# Antibody Fv designs against a bacterial polymerase beta nucleotidyltransferase domain-containing protein

Target sequence: MPFGLSETTVRTIHTIFQQHPAIDQVIIYGSRAKGNYKQGSDIDLTLIGDALTHDDLLQIMHEINESSIPYLVDLSIFHDISDPAVREHIQRRGCVFYQKIT

Starting Fv, numbered sequentially along each chain: VH: EVTLKESGPALVKPTQTLTLTCTFSGFSLSPSSVQIGWIRQPPGKALEWLANILSRDFETYNPSLKNRLTISKDTSKNQVVLTMTNMDPVDTATYYCARITQRGLDVWGQGTMVTVSS VL: DIQMTQSPSSLSASVGDRVTITCLASQDISNALAWYQQKPGKAPKLLIYAASSLESGVPSRFSGSGSGTDYTLTISSLQPEDFATYYCQQLRLVSFTFGGGTKVEIK

Structure prediction before any mutation:
């Protein structure tokens, strides 16, 4: 199971992302990317895409919250992250969670 | 048809900064999920990944070279530029750019040989 | 960082032989692995993606297998045009890593 998530959970989240063409890639980071997660650990995701807006973020968060997945998802747009340690962790140790198919 | 071509100097002196340009056609970086990466290969040695660029603030770098590398894109010119500082004779290599999709590095340029010597 | 250990570093084989090349990742890469073929003086060419999928135009004698940390490229019946250097590469992390390469020589 990638990142300790069921195939159904990953598919549900991917289906949501597929509806938002401004997303070029989504990176998973934090404990699930490191492999030191617990069963109920949050899913830490950051969105990559030059065309992404704050409204995109809010809508995607809403759609995830309306889904049936049993996890808290911490969602951000990468270029809005100001903490240099978080940015460096994502850029060095982040894993590809979703990539737009063209 | 998708093509990529590397350009830049064939000879660089130690300590100088290398600037390489990847010019591509047959696809666009904007608005696209396609990445461009740089890879080098010293003569007779293995491939070494250098850097990728996807979006304006999402560049990734080989951590052993991070402080020496900068990658940037100019979507209006269909170009990606790699800058590598403080060149040394051990950096003598063929430098490739490549297109990156979910499959991997699916299209490569022909490569450009860069020699670093005094 | 994920280290990719490729073995053997070189091998010699005859036309018609079955050749296997292995790639060991330092941690689970969940089939995010590509194989490349490189002939002397040429750029590498993508052969296999997602550990086991053949890129378009790649002969069916090439196959990829494995999971987790252990991956294999197999050439079922070596042909003269297959002598080349082969590289694996992980795409699990945004920070890519190549294996050290395997040079396949014809006896």
């Amino acid at each position: 199971m990638p990142f300790g998530l069921s195939e159904t959970t990953v598919r549900t989240i991917h289906t949501i992302f597929q509806q938002h063409p401004a997303i070029d890639q989504v990176i998973i980071y934090g404990s699930r990317a490191k492999g030191n997660y617990k069963q109920g650990s949050d899913i830490d995701l950051t969105l990559i895409g030059d065309a992404l807006t704050h409204d995109d973020l809010l809508q995607i968060m809403h759609e995830i919250n309306e889904s049936s997945i049993p996890y808290l998802v911490d969602l951000s747009i990468f270029h809005d992250i100001s903490d240099p340690a978080v940015r460096e962790h994502i850029q060095r140790r982040g894993c590809v969670f979703y990539q737009k198919i063209t | 048809e998708v093509t990529l071509k590397e350009s830049g100097p064939a000879l660089v002196k130690p300590t100088q900064t290398l600037t390489l340009t990847c010019t591509f056609s047959g696809f666009s970086l904007s608005p696209s999920s396609v990445q461009i990466g740089w890879i080098r290969q010293p003569p007779g040695k293995a491939l070494e990944w250098l850097a990728n660029i996807l979006s304006r603030d999402f560049e990734t770098y080989n951590p052993s070279l991070k402080n020496r590398l900068t990658i940037s894109k100019d979507t209006s010119k269909n170009q990606v530029v790699l800058t590598m500082t403080n060149m040394d004779p051990v950096d003598t290599a063929t430098y490739y750019c490549a297109r990156i999709t979910q499959r991997g590095l699916d299209v490569w340029g022909q490569g450009t040989m860069v020699t670093v010597s005094s | 960082d994920i280290q990719m250990t490729q073995s053997p570093s070189s091998l010699s084989a005859s036309v018609g032989d079955r050749v296997t090349i292995t790639c060991l990742a330092s941690q689970d890469i969940s089939n995010a692995l590509a194989w490349y073929q490189q002939k002397p003086g040429k750029a590498p060419k993508l052969l296999i993606y997602a550990a086991s999928s053949l890129e378009s135009g790649v002969p069916s004698r090439f196959s990829g297998s494995g999971s987790g940390t252990d991956y294999t490229l197999t050439i079922s019946s070596l042909q003269p045009e297959d002598f080349a250097t082969y590289y694996c590469q992980q795409l699990r992390l945004v920070s890519f890593t190549f294996g050290g390469g395997t040079k396949v020589e014809i006896k």

Every structure and outcome here comes from comparing computed predictions of the interface, and none is measured.

## Heavy-chain loops

The first design makes the change heavy T60->N in CDR-H2, where the threonine only grazes target Q91. It ranks lower than the start, which remains the incumbent. The asparagine is just as marginal and a few contacts appear elsewhere, so the contacts do not explain the drop.

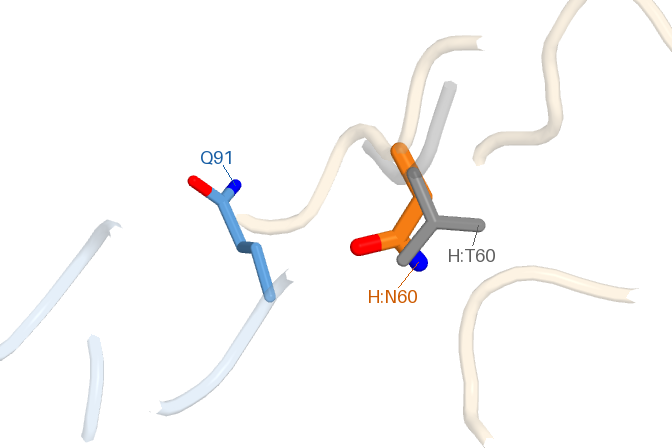
Heavy T60->N beside target Q91, with the old side chain gray, the new one orange and target residues blue. Only one of the repeated predictions is pictured each time, with dashes for its possible hydrogen bonds; the text counts only contacts that most of the models share.

Heavy Q35->Y replaces a CDR-H1 glutamine in faint contact with target Q25. This design also ranks lower. The tyrosine hydrogen-bonds to target D24 and packs against D24 and Q99, but heavy L54 leaves target I48 and light R92 loses its backbone hydrogen bond to target V96. Fitting the ring probably disturbs the rest of the interface.

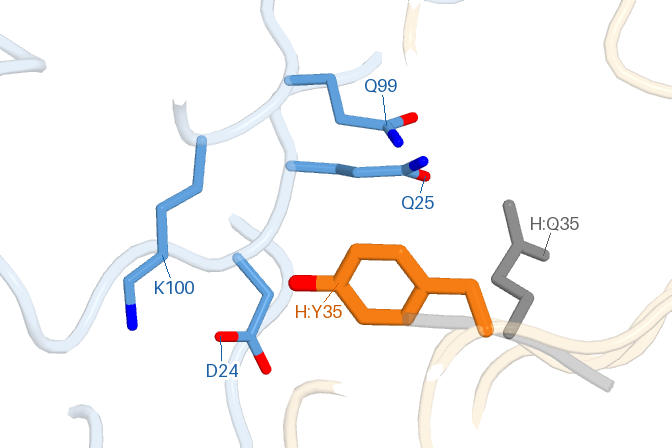
Heavy Q35->Y with target D24, Q25, Q99 and K100.

In CDR-H3, heavy Q102->V alters a residue that brushes target Q99 and I101. The design is about level with the incumbent and is not kept. Valine rests against target Q99, a gain perhaps offset by loss of the backbone bond between light R92 and target V96.

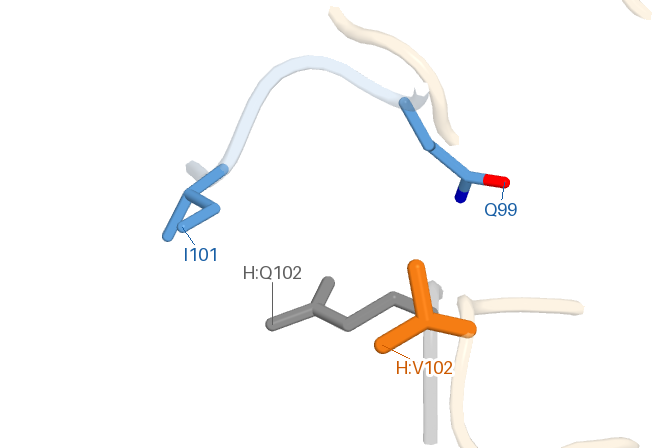
Heavy Q102->V near target Q99 and I101.

Heavy Q35->N/F58->W changes both the glutamine near target Q25 and a CDR-H2 phenylalanine seated against target I27, I48, F78 and Q91. The pair ranks far lower. No reliable binding pose is predicted. Tryptophan may be too large for the site, but the effects of the two changes cannot be separated.

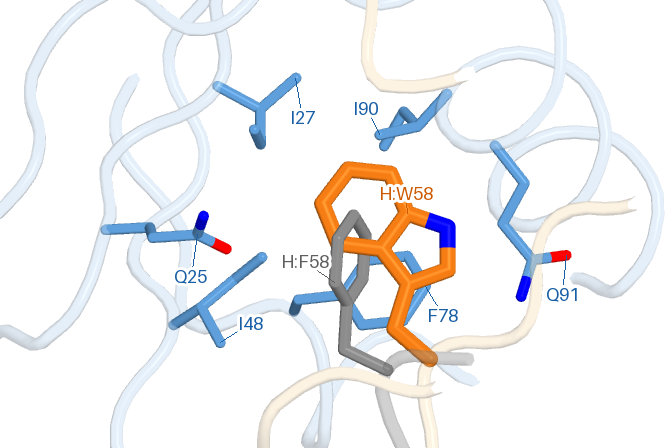
Heavy F58->W among target I27, I48, F78 and Q91.

Heavy F58->V, made alone, puts a small branched side chain in place of the ring on that same largely hydrophobic patch. The result ranks far lower, and again the Fv cannot be placed with confidence. Valine is nonpolar but probably too short to span the patch.

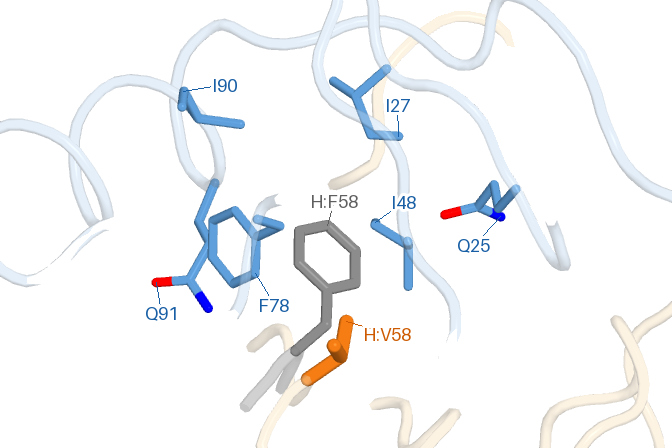
Heavy F58->V facing target I27, I48, F78 and Q91.

## CDR-L3 and CDR-H2

Light R92->L changes a CDR-L3 arginine that lies against target F3 and shares a backbone hydrogen bond with target V96. This design ranks higher and becomes the incumbent. Leucine keeps the bond and packs against target C95 instead, while light L93 gains contact with target R93. An uncharged, nonpolar side chain seems to suit the surface of this strand.

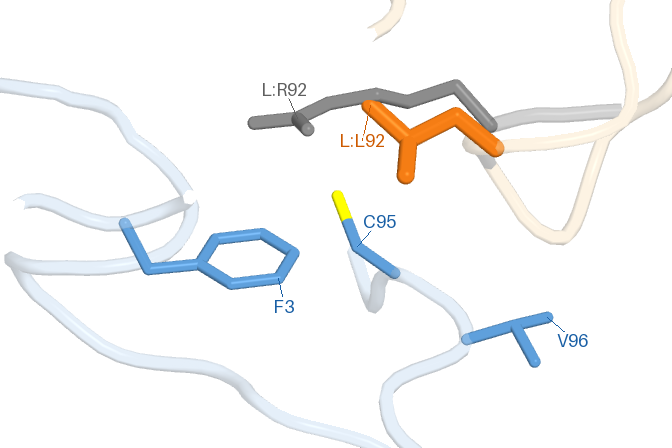
Light R92->L with target F3, C95 and V96.

Heavy F58->Y adds a hydroxyl to the ring that contacts target I27, I48, F78 and Q91. It ranks far lower than the new incumbent. Tyrosine retains the hydrophobic partners but loses target Q91. The site likely has little room for the hydroxyl, or no good hydrogen-bonding partner for it.

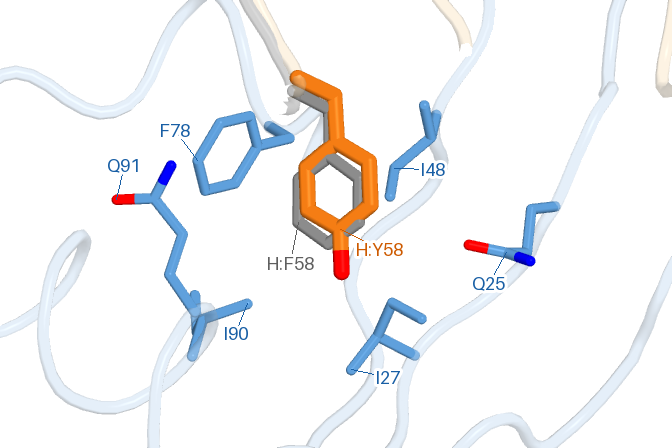
Heavy F58->Y among target I27, I48, F78 and Q91.

Light V94->N replaces a valine that nestles against target I27, Q91 and G94 and bonds to the G94 backbone through its own. The design ranks much lower. Asparagine makes only glancing contacts and the bond is gone, which suggests that nonpolar packing holds this stretch of backbone in place.

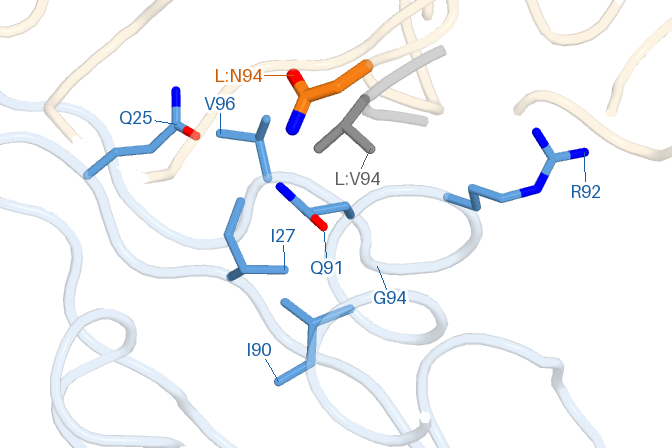
Light V94->N near target I27, Q91, G94 and V96.

The next design combines heavy S55->G/light L92->G. The serine skims target I48 and D50, while the leucine contacts target C95 and bonds to V96. Together they rank higher, and both glycines enter the incumbent. Heavy G55 just reaches target D50, light G92 keeps the backbone bond, and light L93 moves from target R93 to C95. Added backbone freedom may help a loop settle, though this design alone cannot say which change matters.

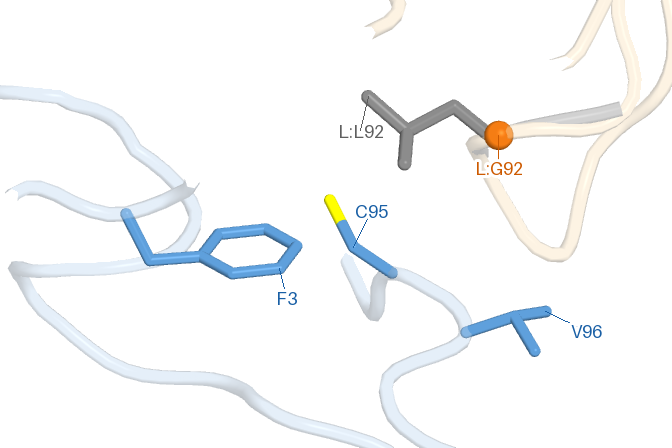
Light L92->G beside target F3, C95 and V96.

## CDR-H1 and CDR-L3

Heavy S32->F enlarges a CDR-H1 serine that has minimal contact with target D24. It ranks far lower. Phenylalanine lies against target D50, while heavy L54 loses its packing with target D24 and I48. The bulk probably pushes the Fv into a less favorable pose.

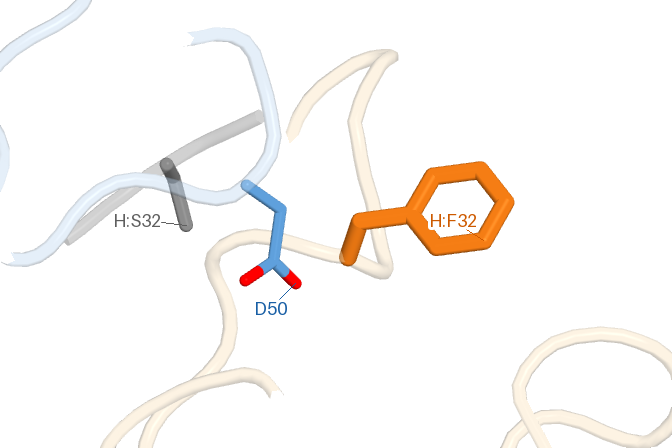
Heavy S32->F near target D50, with the old binder laid onto the new pose.

Light L91->W swaps out a leucine that only brushes target V96. The design ranks lower than the incumbent. Tryptophan merely grazes target V96 and Q99, and heavy Q102 gains a hydrogen bond to target T102. These contacts offer no clear reason for the decline.

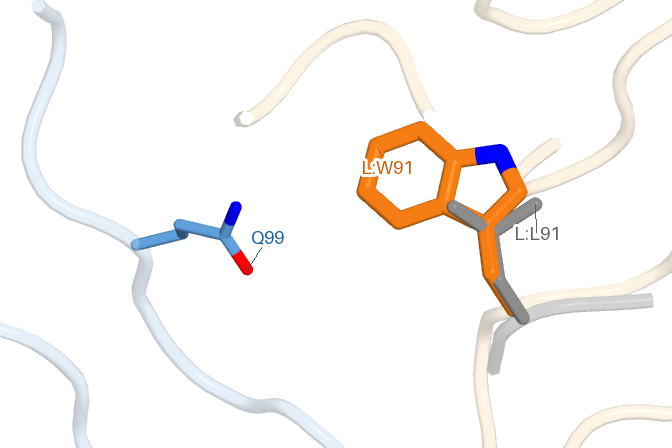
Light L91->W beside target Q99.

Heavy Q35->L removes the amide that sits just within reach of target Q25 and Q99. The outcome is a far lower rank. Leucine packs against target Q25, but heavy L54 comes away from target D24 and I48, and light G92 loses its bond to target V96. As with tyrosine, closer packing here appears to cost more valuable contacts elsewhere.

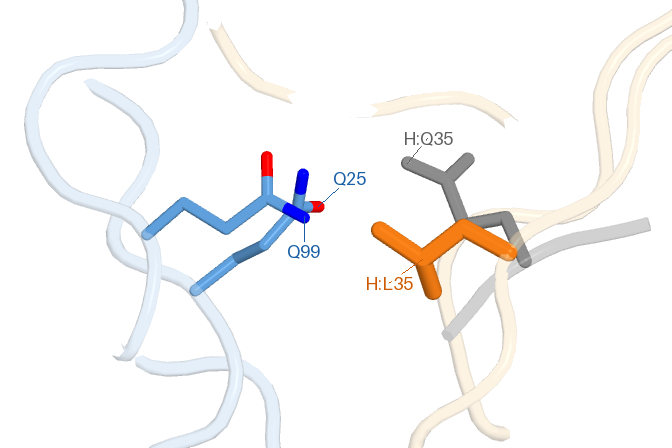
Heavy Q35->L with target Q25 and Q99.

Heavy S32->R puts a long, charged side chain in place of the serine near target D24. This too ranks far lower. Arginine lies along target D50 and hydrogen-bonds to its backbone, but heavy L54 loses target D24, Q25 and I48. The resemblance to phenylalanine points to size as the likely problem.

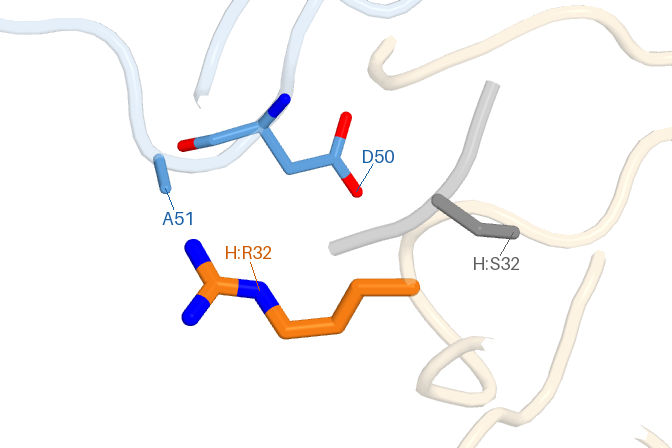
Heavy S32->R near target D50 and A51, with the old binder laid onto the new pose.

Light G92->L returns leucine to a position where glycine offers only the backbone bond to target V96. The design ranks higher and takes over as incumbent. Leucine keeps that bond and replaces light L93 against target C95, while heavy S33 and D57 gain hydrogen bonds to target D24 and Q91, respectively. Since leucine outranks glycine here, the earlier paired gain is best attributed to heavy G55, which stays.

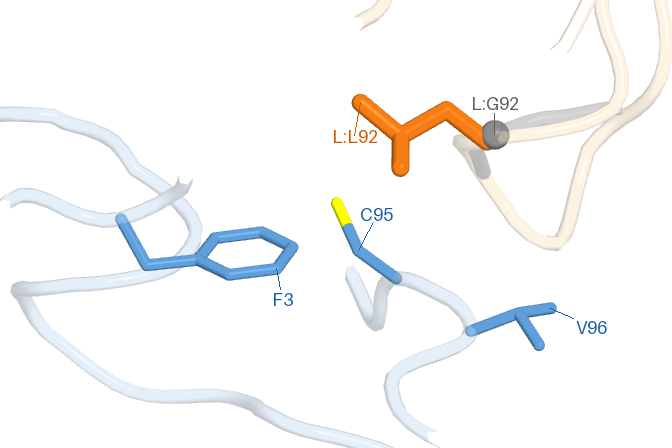
Light G92->L with target F3, C95 and V96.

Heavy S33->R replaces the serine that now hydrogen-bonds to target D24. The rank is essentially unchanged, so the incumbent stands. Arginine forms a salt bridge with target D24 and bonds to the backbone of target P21. Those gains may be cancelled by the like charge of nearby target K100 and by light V94 losing its packing with target I27 and Q91.

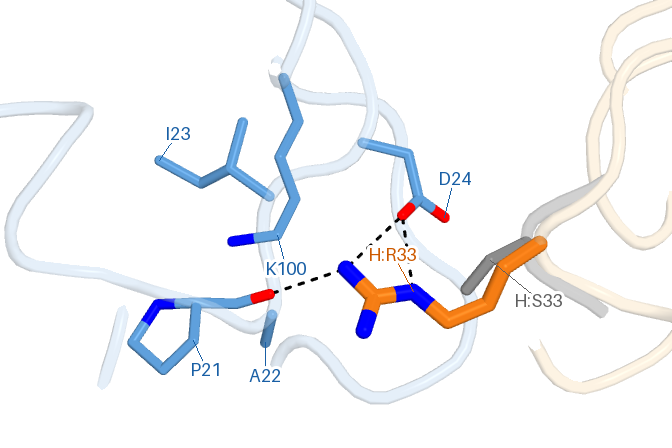
Heavy S33->R among target P21, D24 and K100.

## The tip of CDR-H2

Heavy G55->S/R56->P changes adjacent residues. The glycine grazes target D50, whereas the arginine packs against target D50 and H79 and holds D50 through a salt bridge and hydrogen bonds. This pair ranks far lower. Proline scarcely meets target D50, and serine only skims it and target I48. Proline lacks both the charge and a backbone NH, a plausible cause, but giving up the glycine probably contributes too.

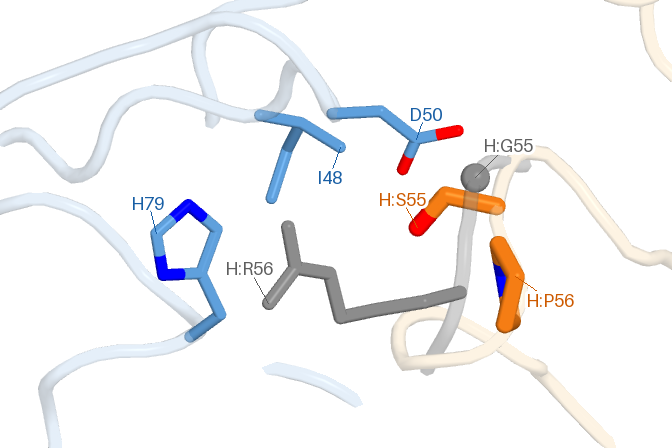
Heavy G55->S/R56->P with target I48, D50 and H79.

Heavy F58->A trims the ring lying against target I27, I48, F78 and Q91 to a methyl group. A much lower rank follows. The prediction yields no dependable pose, consistent with the ring anchoring the Fv.

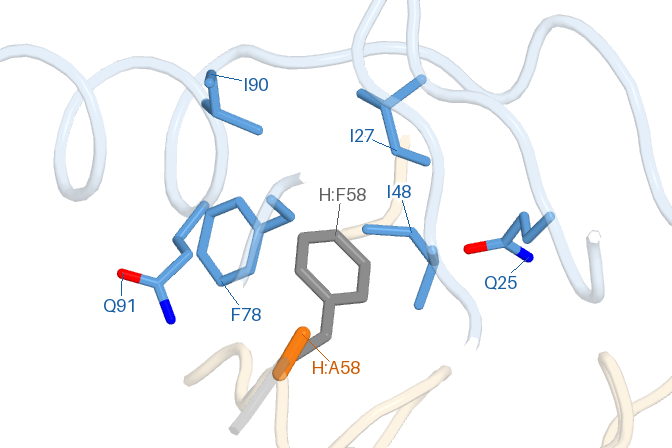
Heavy F58->A near target I27, I48, F78 and Q91, with the variant laid onto the earlier design's pose.

## The whole interface

The best design carries heavy S55->G/light R92->L. It ranks far higher than the start, and its interface is predicted with confidence.

Final Fv: VH: EVTLKESGPALVKPTQTLTLTCTFSGFSLSPSSVQIGWIRQPPGKALEWLANILGRDFETYNPSLKNRLTISKDTSKNQVVLTMTNMDPVDTATYYCARITQRGLDVWGQGTMVTVSS VL: DIQMTQSPSSLSASVGDRVTITCLASQDISNALAWYQQKPGKAPKLLIYAASSLESGVPSRFSGSGSGTDYTLTISSLQPEDFATYYCQQLLLVSFTFGGGTKVEIK

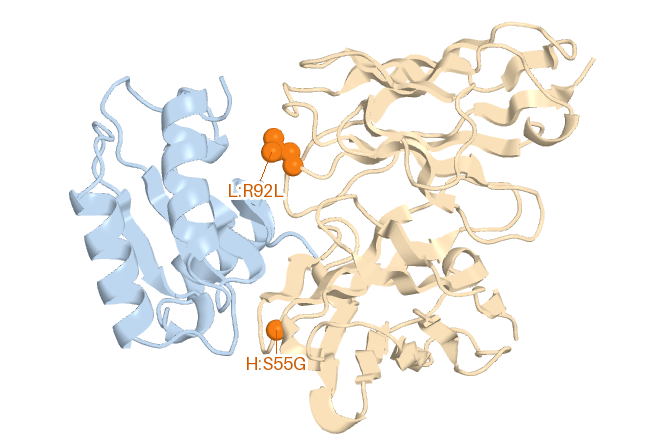
The final complex, with the target pale blue, the binder pale orange and side chains that differ from the start as orange spheres.

The predictions favor an interface carried by CDR-H2 and CDR-L3. Heavy 58 needs phenylalanine against target I27, I48, F78 and Q91, with heavy L54 packing alongside. Glycine is preferred at heavy 55, next to heavy R56, which pairs with target D50. In the light chain, nonpolar L92 and V94 combine side-chain packing with backbone hydrogen bonds to target V96 and G94.

The predictions also favor keeping a small serine at heavy 32, glutamine at heavy 35, threonine at heavy 60 and leucine at light 91. Heavy R33 and V102 are tolerated without benefit. Avoid shrinking heavy F58 or adding a hydroxyl to it, making light 94 polar, or gaining CDR-H1 contacts at the expense of heavy L54 packing and the CDR-L3 backbone bonds.